# Two helices on a deoxyribosyltransferase: questions and answers about a designed binder

The target is a nucleoside 2-deoxyribosyltransferase from an unclassified member of candidate division Zixibacteria; the sequence here may be one domain of it.

Target sequence: MKIFLGGIIQGSNVGSEICNQNYREQIKNILRKKYPDVEIFDPFEDHRHSVNYDDAQARRTFSMHLDELKSSDLMIAYLPQASLGTAIEMWEACRNGVPIVSISPLTTNWIVRFLTDKNFETIDSFEIFVIKNDLRKLFNRDQGHYRKIGEKV

The binder is a 66-residue miniprotein, two helices joined by a short loop.

Starting design: SEEEDEEELAALEAQFDAEMEEMLEEEIKSGGYSPSMIRFLEEKREEMKADIMEDFREWLEERRAQ

The predicted pose of the binder on its target:
């Protein structure tokens, strides 16, 4: 099982709070405990110095992340706040039939309302779901287009 | 009604634009992306908006035809 772990870049706050980087590690630990052989691609590990990239480097890096996403079985998007980079990745996942689980309190934000297959408001609720259920069941869900107006997350 | 559907689409587009602009402002303020990457993200935002808004319009037209 290959999982693309998106949505963790917290631009406004992340650089000053080393302990808060643990969201990525917390999610990874939840997944690895249930699925010891899981392959997790974390674009943050690959992308930490993008501010120094020229145009060609920036586009190649983002294109490479999209290729990793397209070959993934599942995208997990952590969205404590909205992120345009993550929204574009989620859009590409939808277009390529990759199911999306989001972890976000932003239940009314359109990226959560319209792009995700399943949303958990907290990491704790995501953990409870993973303990009790198999994420692989999401792989056989109808890989639809965007969620329609009035449909619930 | 067609008028109600167009109002709903306009409201969704306004929400999309407002939320996407806020996201972009936070990305710029964070300094985590180069200016070239910000331009690339802006280009992708417009492409995404066009695709999603077209999908919603088609869905509403189908719903109205029932």
């Amino acid at each position: 099982m290959k999982i693309f772990l998106g949505g963790i870049i917290q631009g406004s706050n992340v650089g000053s709070e080393i302990c808060n980087q643990n969201y990525r590690e917390q999610i990874k630990n939840i997944l690895r405990k249930k699925y010891p052989d899981v392959e997790i691609f974390d674009p943050f590990e690959d992308h930490r110095h993008s501010v120094n990239y020229d145009d060609a480097q920036a586009r190649r890096t983002f294109s490479m992340h999209l290729d990793e996403l397209k070959s993934s079985d599942l995208m997990i998007a952590y969205l404590p706040q909205a992120s345009l980079g993550t929204a574009i990745e989620m859009w590409e996942a939808c277009r390529n039939g990759v199911p999306i689980v989001s972890i976000s309190p932003l239940t009314t934000n359109w990226i959560v309302r319209f792009l995700t297959d399943k949303n958990f408001e907290t990491i704790d609720s995501f953990e409870i779901f993973v303990i009790k259920n198999d994420l692989r069941k999401l792989f056989n869900r109808d890989q639809g287009h965007y969620r329609k107006i009035g449909e619930k997350v | 009604s067609e008028e109600e559907d167009e109002e709903e689409l306009a409201a969704l587009e306004a929400q999309f634009d407002a939320e996407m602009e806020e996201m972009l402002e936070e990305e710029i303020k964070s300094g985590g992306y180069s200016p070239s990457m910000i331009r690339f993200l802006e280009e992708k935002r417009e492409e995404m908006k066009a695709d999603i808004m077209e999908d919603f319009r088609e869905w509403l037209e189908e719903r109205r035809a029932q």

Both helices lie against the target. On the first, Phe16 and Glu19 meet the target's Trp110, while Met23 and Glu27 reach the stretch around Ala82 to Leu84. On the second, Met37 and Phe40 sit by target Phe62, Met48 and Ile52 by target Trp91, and Asp55 by target Tyr146. Phe56 touches the target's Phe114 and Ile149.

Nobody has measured binding here: the structures and the effects of every swap are computed by a structure prediction model. Each candidate is compared with the working design, meaning the best one so far.

## I52Y

Q: Ile52, on the second helix, rests against the target's Trp91 and Trp110. What happens when a larger, aromatic Tyr takes its place?

A: The candidate is a poorer predicted binder, so Ile52 stays. Tyr52 still meets both tryptophans and adds target Leu115 and Ile149. Elsewhere, though, Leu12 loses target Phe114, and Gln15 loses its hydrogen bonds to Arg113 and the backbone of Thr108. A likely reading is that the bulkier side chain fits here only at its neighbors' expense.

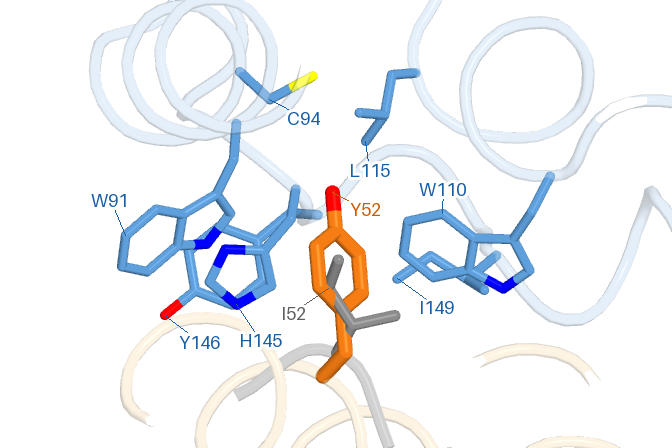
I52Y, with the old side chain in gray, the new one in orange and target residues including Trp91, Trp110 and Ile149 in blue. Throughout, dashed lines are the polar contacts of just the one model drawn; the text follows the consensus of the predictions, so the two can differ.

## M23G with D55E

Q: Two swaps arrive together. Met23, on the first helix, touches the target's Ala82, Ser83, Leu84 and Ile111; Gly removes that side chain. Asp55, on the second helix, lies against target Tyr146; Glu keeps the charge on a longer arm. How does the pair fare?

A: Predicted affinity is higher, and both swaps enter the working design. Gly23 makes only slight contact with the target, while nearby Met20 now reaches Leu84 and Ala87. Glu55 hydrogen-bonds to Tyr146 and to the backbone of Ile149. Perhaps removing Met23 makes room for Met20, but this candidate alone cannot divide the credit.

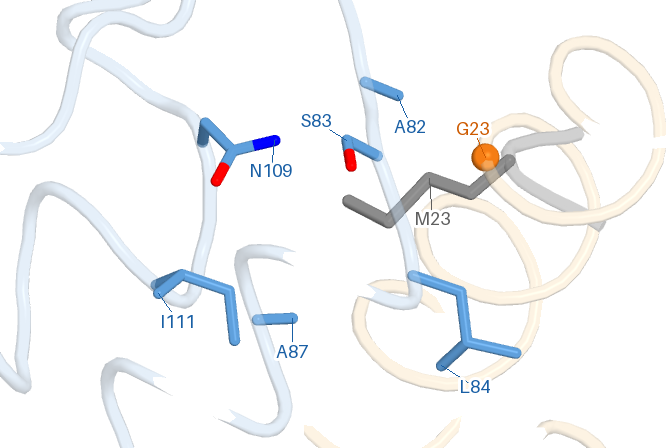
M23G beside target residues Ala82, Ser83, Leu84, Ala87, Asn109 and Ile111.

## Q15M

Q: Gln15, on the first helix, hydrogen-bonds to the backbone of the target's Thr108 and rests on Trp110. Can a nonpolar Met do its job?

A: There is no clear change in predicted binding, and the working design keeps Gln15. Met15 holds on to Trp110 but gives up the hydrogen bond at Thr108. Its greasier contact with the tryptophan may offset that loss.

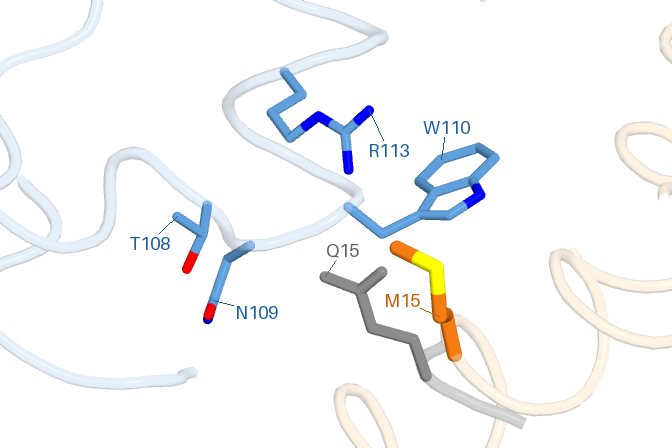
Q15M beside target residues Thr108, Asn109, Trp110 and Arg113.

## D51E

Q: Asp51, on the second helix, touches the target's Trp91 and forms a salt bridge with Arg95. Does one more carbon in the side chain matter?

A: Hardly, by this prediction: the candidate is level with the working design, which remains unchanged. Glu51 keeps both contacts and adds a hydrogen bond to Trp91. The likely reason for the tie is that the negative charge facing Arg95 is preserved.

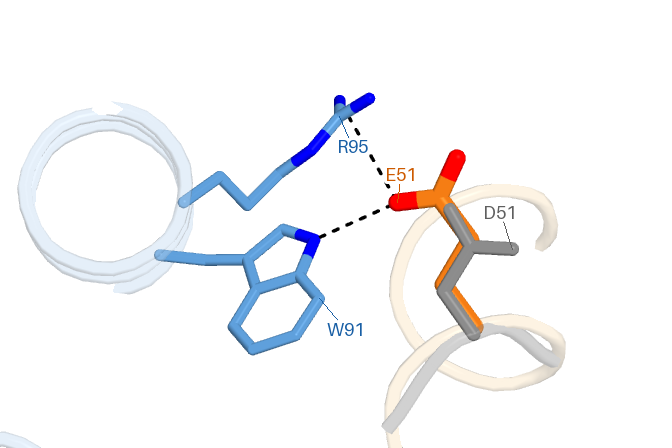
D51E beside target residues Trp91 and Arg95.

## E27D with E43T

Q: Glu27, near the end of the first helix, hydrogen-bonds to the target's Ser83 and to the backbone of Leu84 and Gly85. Glu43, on the second helix, pairs with target Arg59. What follows from shortening the first to Asp and replacing the second with uncharged Thr?

A: Predicted affinity stays about where it is, and neither swap is kept. Asp27 retains all of those hydrogen bonds, though it no longer packs against Leu84. Thr43 has no steady contact with the target. The salt bridge to Arg59 therefore seems to add little, perhaps because such surface charges are also well served by water.

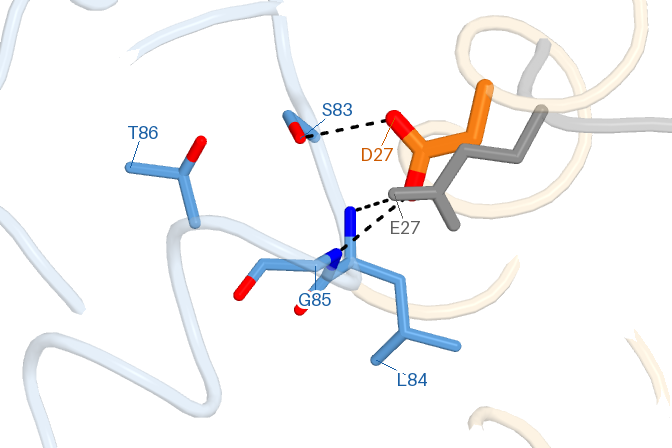
E27D beside target residues Ser83, Leu84, Gly85 and Thr86.

## E55D

Q: Glu55 hydrogen-bonds to the target's Tyr146 and to the backbone of Ile149. This swap restores the shorter Asp while leaving Gly23 in place. Is the extra length needed?

A: The prediction shows no real difference, and Glu55 stays. Asp55 keeps the hydrogen bond to Tyr146 but loses the one to Ile149, probably because it is shorter. The comparison also bears on the earlier pair: with Asp55 back, the design differs from the start only by M23G, yet it holds its predicted level. Most of that gain therefore probably belongs to M23G.

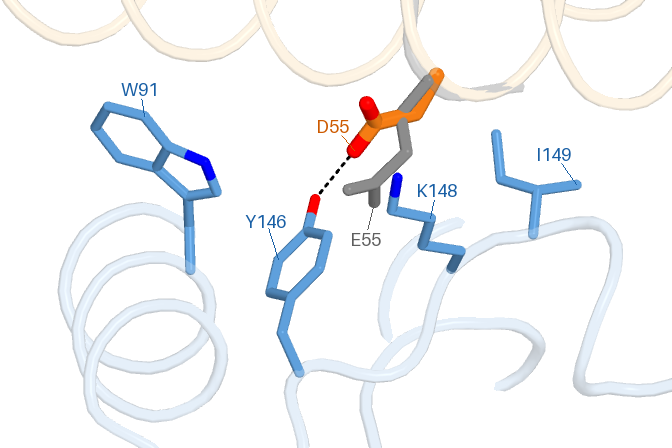
E55D beside target residues Trp91, Tyr146, Lys148 and Ile149.

## L41G

Q: Leu41, on the second helix, presses against the target's Leu84. What if the side chain is removed altogether?

A: The swap is predicted to impair binding, and Leu41 remains. Gly41 has only faint contact with the target's Phe62, Leu84 and Ile88. Losing a nonpolar side chain beside a nonpolar patch is the plainest explanation, and the new contacts that appear elsewhere do not make up for it.

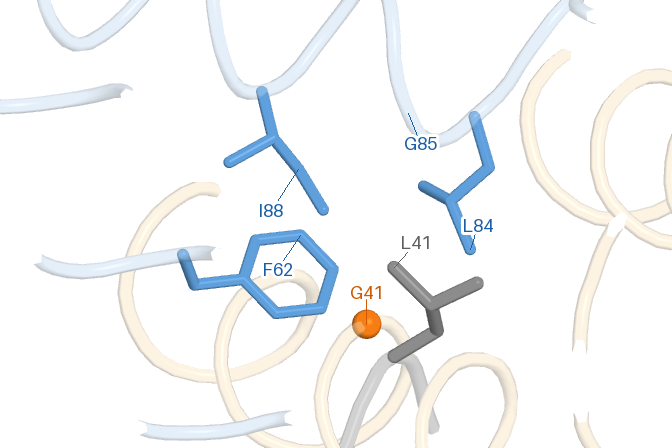
L41G beside target residues Phe62, Leu84, Gly85 and Ile88.

## E19P with G23D

Q: Glu19, in the middle of the first helix, hydrogen-bonds to the target's Asn109 and to the backbone of Trp110. Gly23, one turn further on, lies lightly against Ala82, Ser83 and Leu84. How does the design take Pro at 19 and Asp at 23?

A: This is a far poorer predicted binder, and neither swap is carried forward. Pro19 still touches Trp110 but makes neither hydrogen bond. Asp23 meets Ala82 and hydrogen-bonds to Trp110. Pro commonly disrupts the middle of a helix, which is a likely cause, though the share owed to Asp23 is unknown.

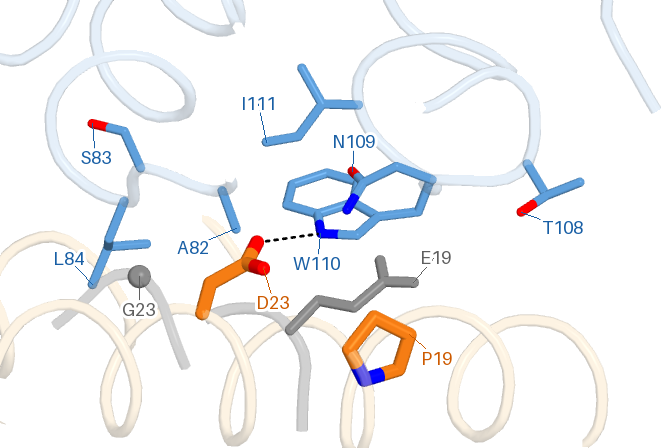
E19P and G23D beside target residues including Ala82, Leu84, Asn109 and Trp110.

## F40L

Q: Phe40, on the second helix, covers the target's Arg59 and Phe62. Can Leu, smaller and not aromatic, cover the same ground?

A: Yes, and the candidate is a better predicted binder, so Leu40 joins the working design. Leu40 touches Arg59 and Phe62 and adds Ala58. Nearby, Ser34 and Met37 both gain contact with target Tyr53. These are modest changes, and they do not fully explain the gain.

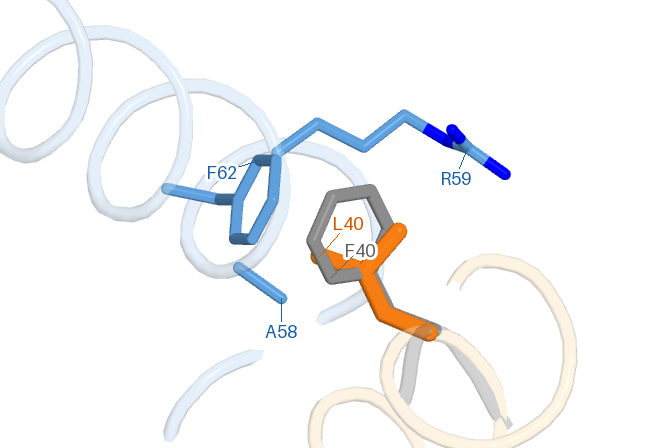
F40L beside target residues Ala58, Arg59 and Phe62.

## L40W

Q: Leu40 now sits against the target's Ala58, Arg59 and Phe62. What does a much larger aromatic, Trp, do at the same position?

A: Predicted binding is essentially unaltered, and Leu40 stays. Trp40 leaves Ala58 but reaches Leu66 and Ile88 while keeping Arg59 and Phe62. The site apparently accepts a broad nonpolar side chain as readily as a compact one, so size alone does not account for the result with F40L.

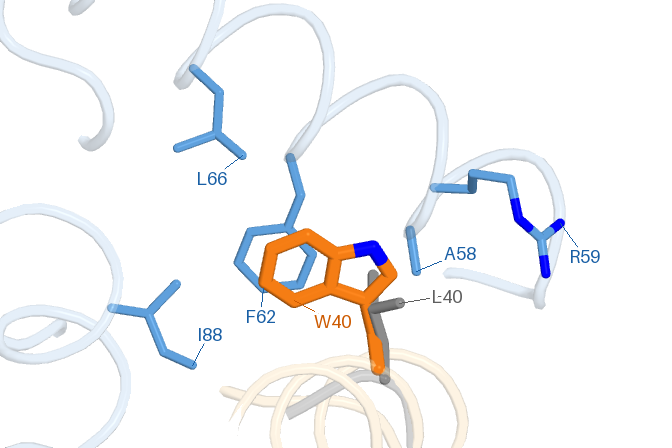
L40W beside target residues Ala58, Arg59, Phe62, Leu66 and Ile88.

## I52V

Q: Ile52 touches the target's Trp91, Trp110 and Ile149. Val is the same kind of side chain with one carbon fewer. Does so small a trim register?

A: It does: predicted affinity is higher, and Val52 is carried forward. Val52 keeps both tryptophans and lets go of Ile149. Around it, Met20 and Met48 now reach Trp110, and Glu55 reaches Trp91. A slimmer side chain may let these neighbors settle closer, which also agrees with the poorer showing of Tyr here.

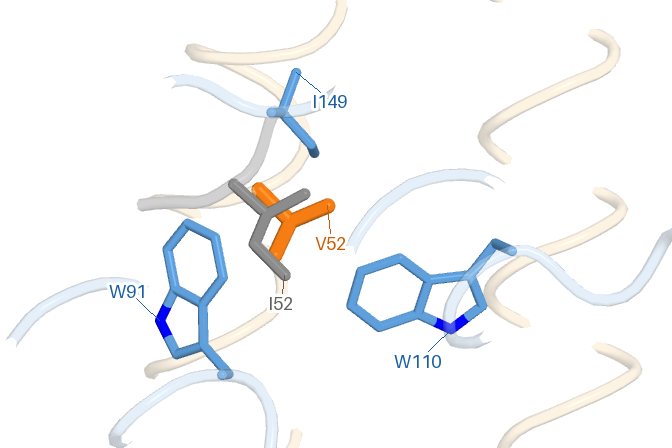
I52V beside target residues Trp91, Trp110 and Ile149.

## Y33M

Q: Tyr33, in the loop between the helices, lies on the target's Ile8 and Ile9 and hydrogen-bonds to the backbone of Ile9. What becomes of this with Met?

A: The candidate comes out even with the working design, which keeps Tyr33. Met33 leaves both isoleucines and only grazes Ser50 and Val51. Judging from this, the tyrosine's contacts contribute little to predicted affinity, but the model gives no clear reason why.

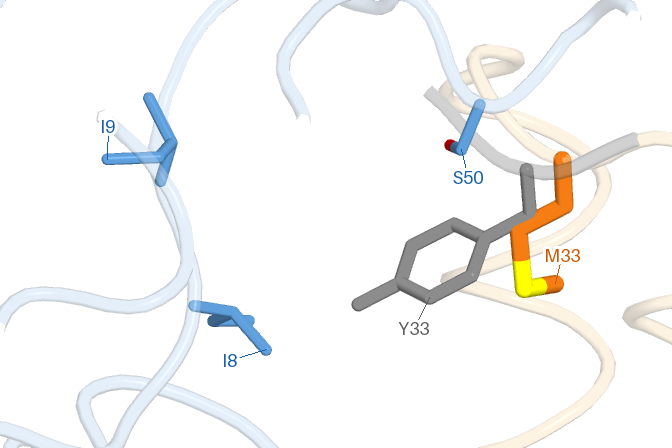
Y33M beside target residues Ile8, Ile9 and Ser50.

## L24E

Q: Leu24, on the first helix, touches the target's Leu84. Can that place carry a charge?

A: It can, with no appreciable change in predicted affinity; Leu24 is retained. Glu24 still touches Leu84, presumably through the carbon part of its chain while the charged end stays in water.

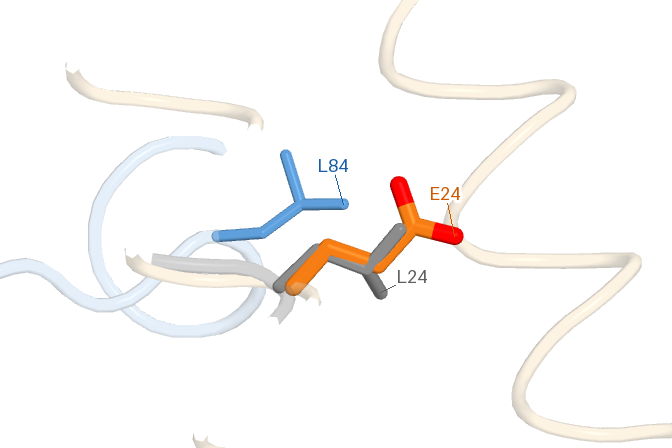
L24E beside target residue Leu84.

## E19H

Q: Glu19 lies against the target's Asn109 and Trp110 and hydrogen-bonds to the backbone of Trp110. Would His, a ring without the negative charge, hold the same spot?

A: The swap is predicted to impair binding, and Glu19 stays. His19 turns to Ala82, Ile111 and the backbone of Ser83 instead, and neighboring Met20 loses Trp110. The likely cost is the lost hold on Trp110, whose backbone hydrogen bond is also missing with Pro19.

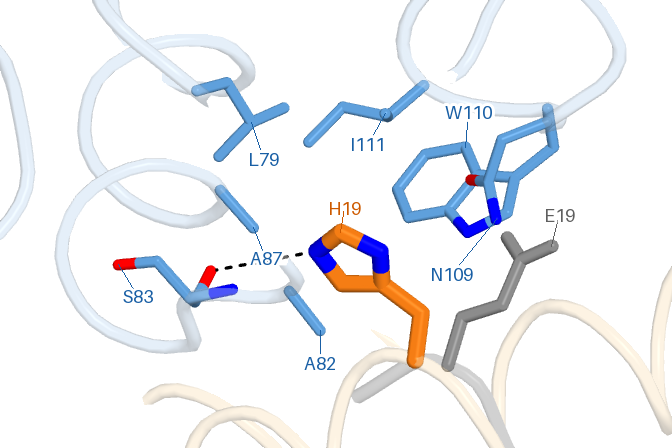
E19H beside target residues including Ala82, Ser83, Asn109, Trp110 and Ile111.

## E27D

Q: Glu27 hydrogen-bonds to the target's Ser83 and the backbone of Leu84 and Gly85, and also rests on Ile8 and Leu84. What does Asp do here when it comes alone?

A: Predicted affinity holds steady, and Glu27 is kept. Asp27 makes the same hydrogen bonds but gives up Ile8 and Leu84. The shared acidic group probably matters more than the length of the chain that carries it.

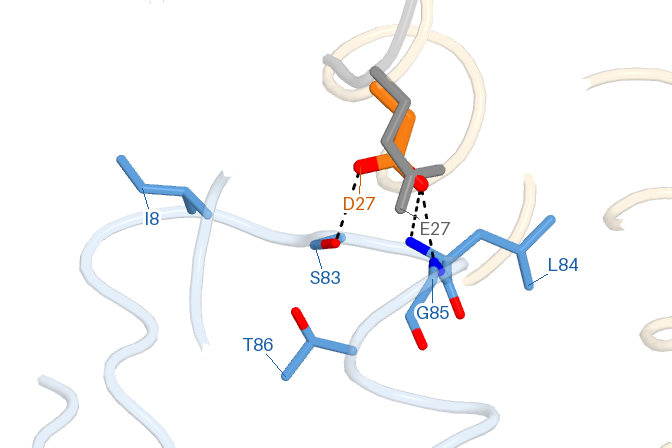
E27D beside target residues Ile8, Ser83, Leu84, Gly85 and Thr86.

## F16Y with E43P

Q: Phe16, on the first helix, packs against the target's Trp110, and Tyr adds a hydroxyl group to that ring. Glu43, on the second helix, pairs with target Arg59, and Pro replaces it. What does the combination do?

A: The candidate is a much poorer predicted binder, and both swaps are dropped. Tyr16 still meets Trp110, while Pro43 has no steady contact. Since Thr43 also loses the salt bridge without evident harm, a helix disturbed by Pro is the likelier problem. F16Y is never tried alone, so its part stays open.

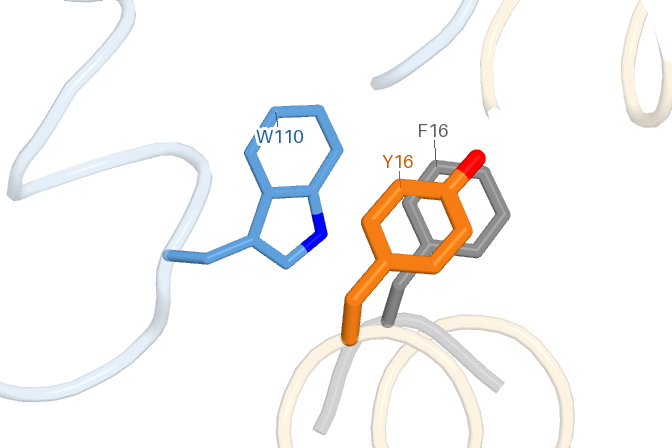
F16Y beside target residue Trp110.

## G32Y

Q: Gly32, in the loop, uses its own backbone to hydrogen-bond with the target's Ser50. Does a large side chain here gain anything?

A: Nothing clear in predicted affinity, so Gly32 remains. Tyr32 keeps the backbone hydrogen bond and adds contact with Ile9. As with Tyr33, touching this isoleucine seems to bring little.

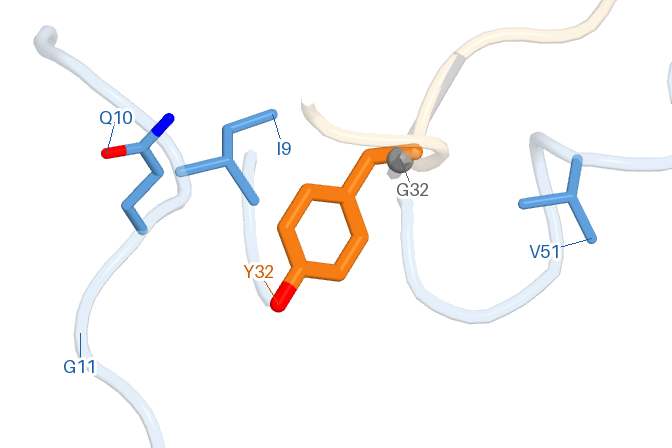
G32Y beside target residues Ile9, Gln10, Gly11 and Val51.

## E62A

Q: Glu62, toward the end of the second helix, forms a salt bridge with the target's Lys148. What if Ala removes it?

A: The prediction barely registers the loss, and Glu62 stays. Ala62 has no steady contact with the target. Like the pairing with Arg59, this salt bridge may gain little over what water offers each charge.

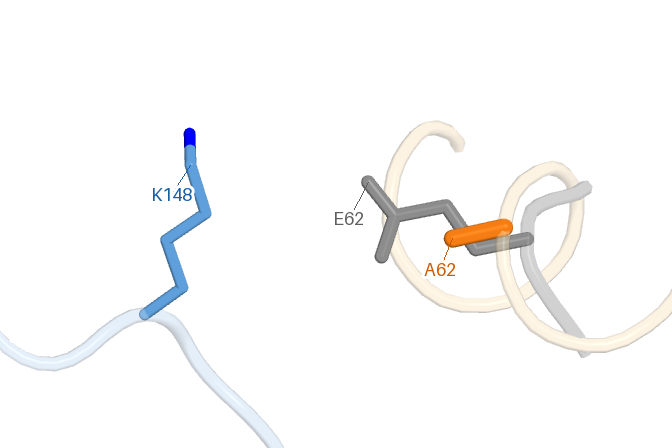
E62A beside target residue Lys148.

## E26R

Q: Glu26, on the first helix, touches the target's Gln81. What does reversing its charge with Arg do?

A: Predicted binding is much the same, and Glu26 is kept. Arg26 also touches Gln81. That residue is uncharged, which probably explains its indifference to the sign of its partner.

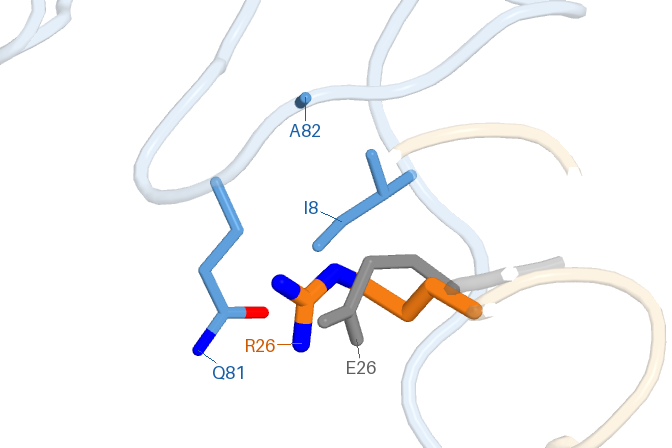
E26R beside target residues Ile8, Gln81 and Ala82.

## The design that comes out ahead

The best design is the working design left by I52V. It carries M23G, D55E, F40L and I52V, and is a far better predicted binder than the start.

Final design: SEEEDEEELAALEAQFDAEMEEGLEEEIKSGGYSPSMIRLLEEKREEMKADVMEEFREWLEERRAQ

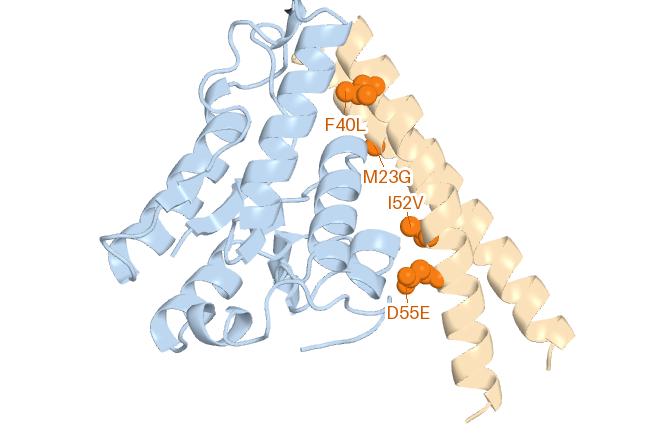
The whole final complex, with the target in pale blue, the binder in pale orange and the side chains that differ from the start as orange spheres.

## What this target wants from a binder

The predictions favor a nonpolar center. Position 52 wants a small, branched side chain between the target's Trp91 and Trp110: Val is preferred to Ile, and Tyr is too large. Position 41 needs a nonpolar side chain on Leu84, and Gly is a poor choice. Position 40 does well with Leu or Trp over Arg59 and Phe62. Position 23 seems best left as Gly, although M23G is tested only alongside or against changes at 55.

Polar anchors matter in particular places. Glu19, which holds the backbone of Trp110, is worth keeping, since His is predicted to be poorer and Pro appears in a far poorer pair. An acid at 27 suits Ser83 and the backbone beside it, and at 51 it suits Arg95; in both places Asp and Glu perform alike. The same holds at 55, facing Tyr146.

Other positions look forgiving: 15, 24, 26, 32, 33 and 62 each accept the one swap tried there. The salt bridges to Arg59 and Lys148 appear dispensable. What to avoid is Pro within either helix, with the caution that both Pro swaps come with a second change, and bulk at 52.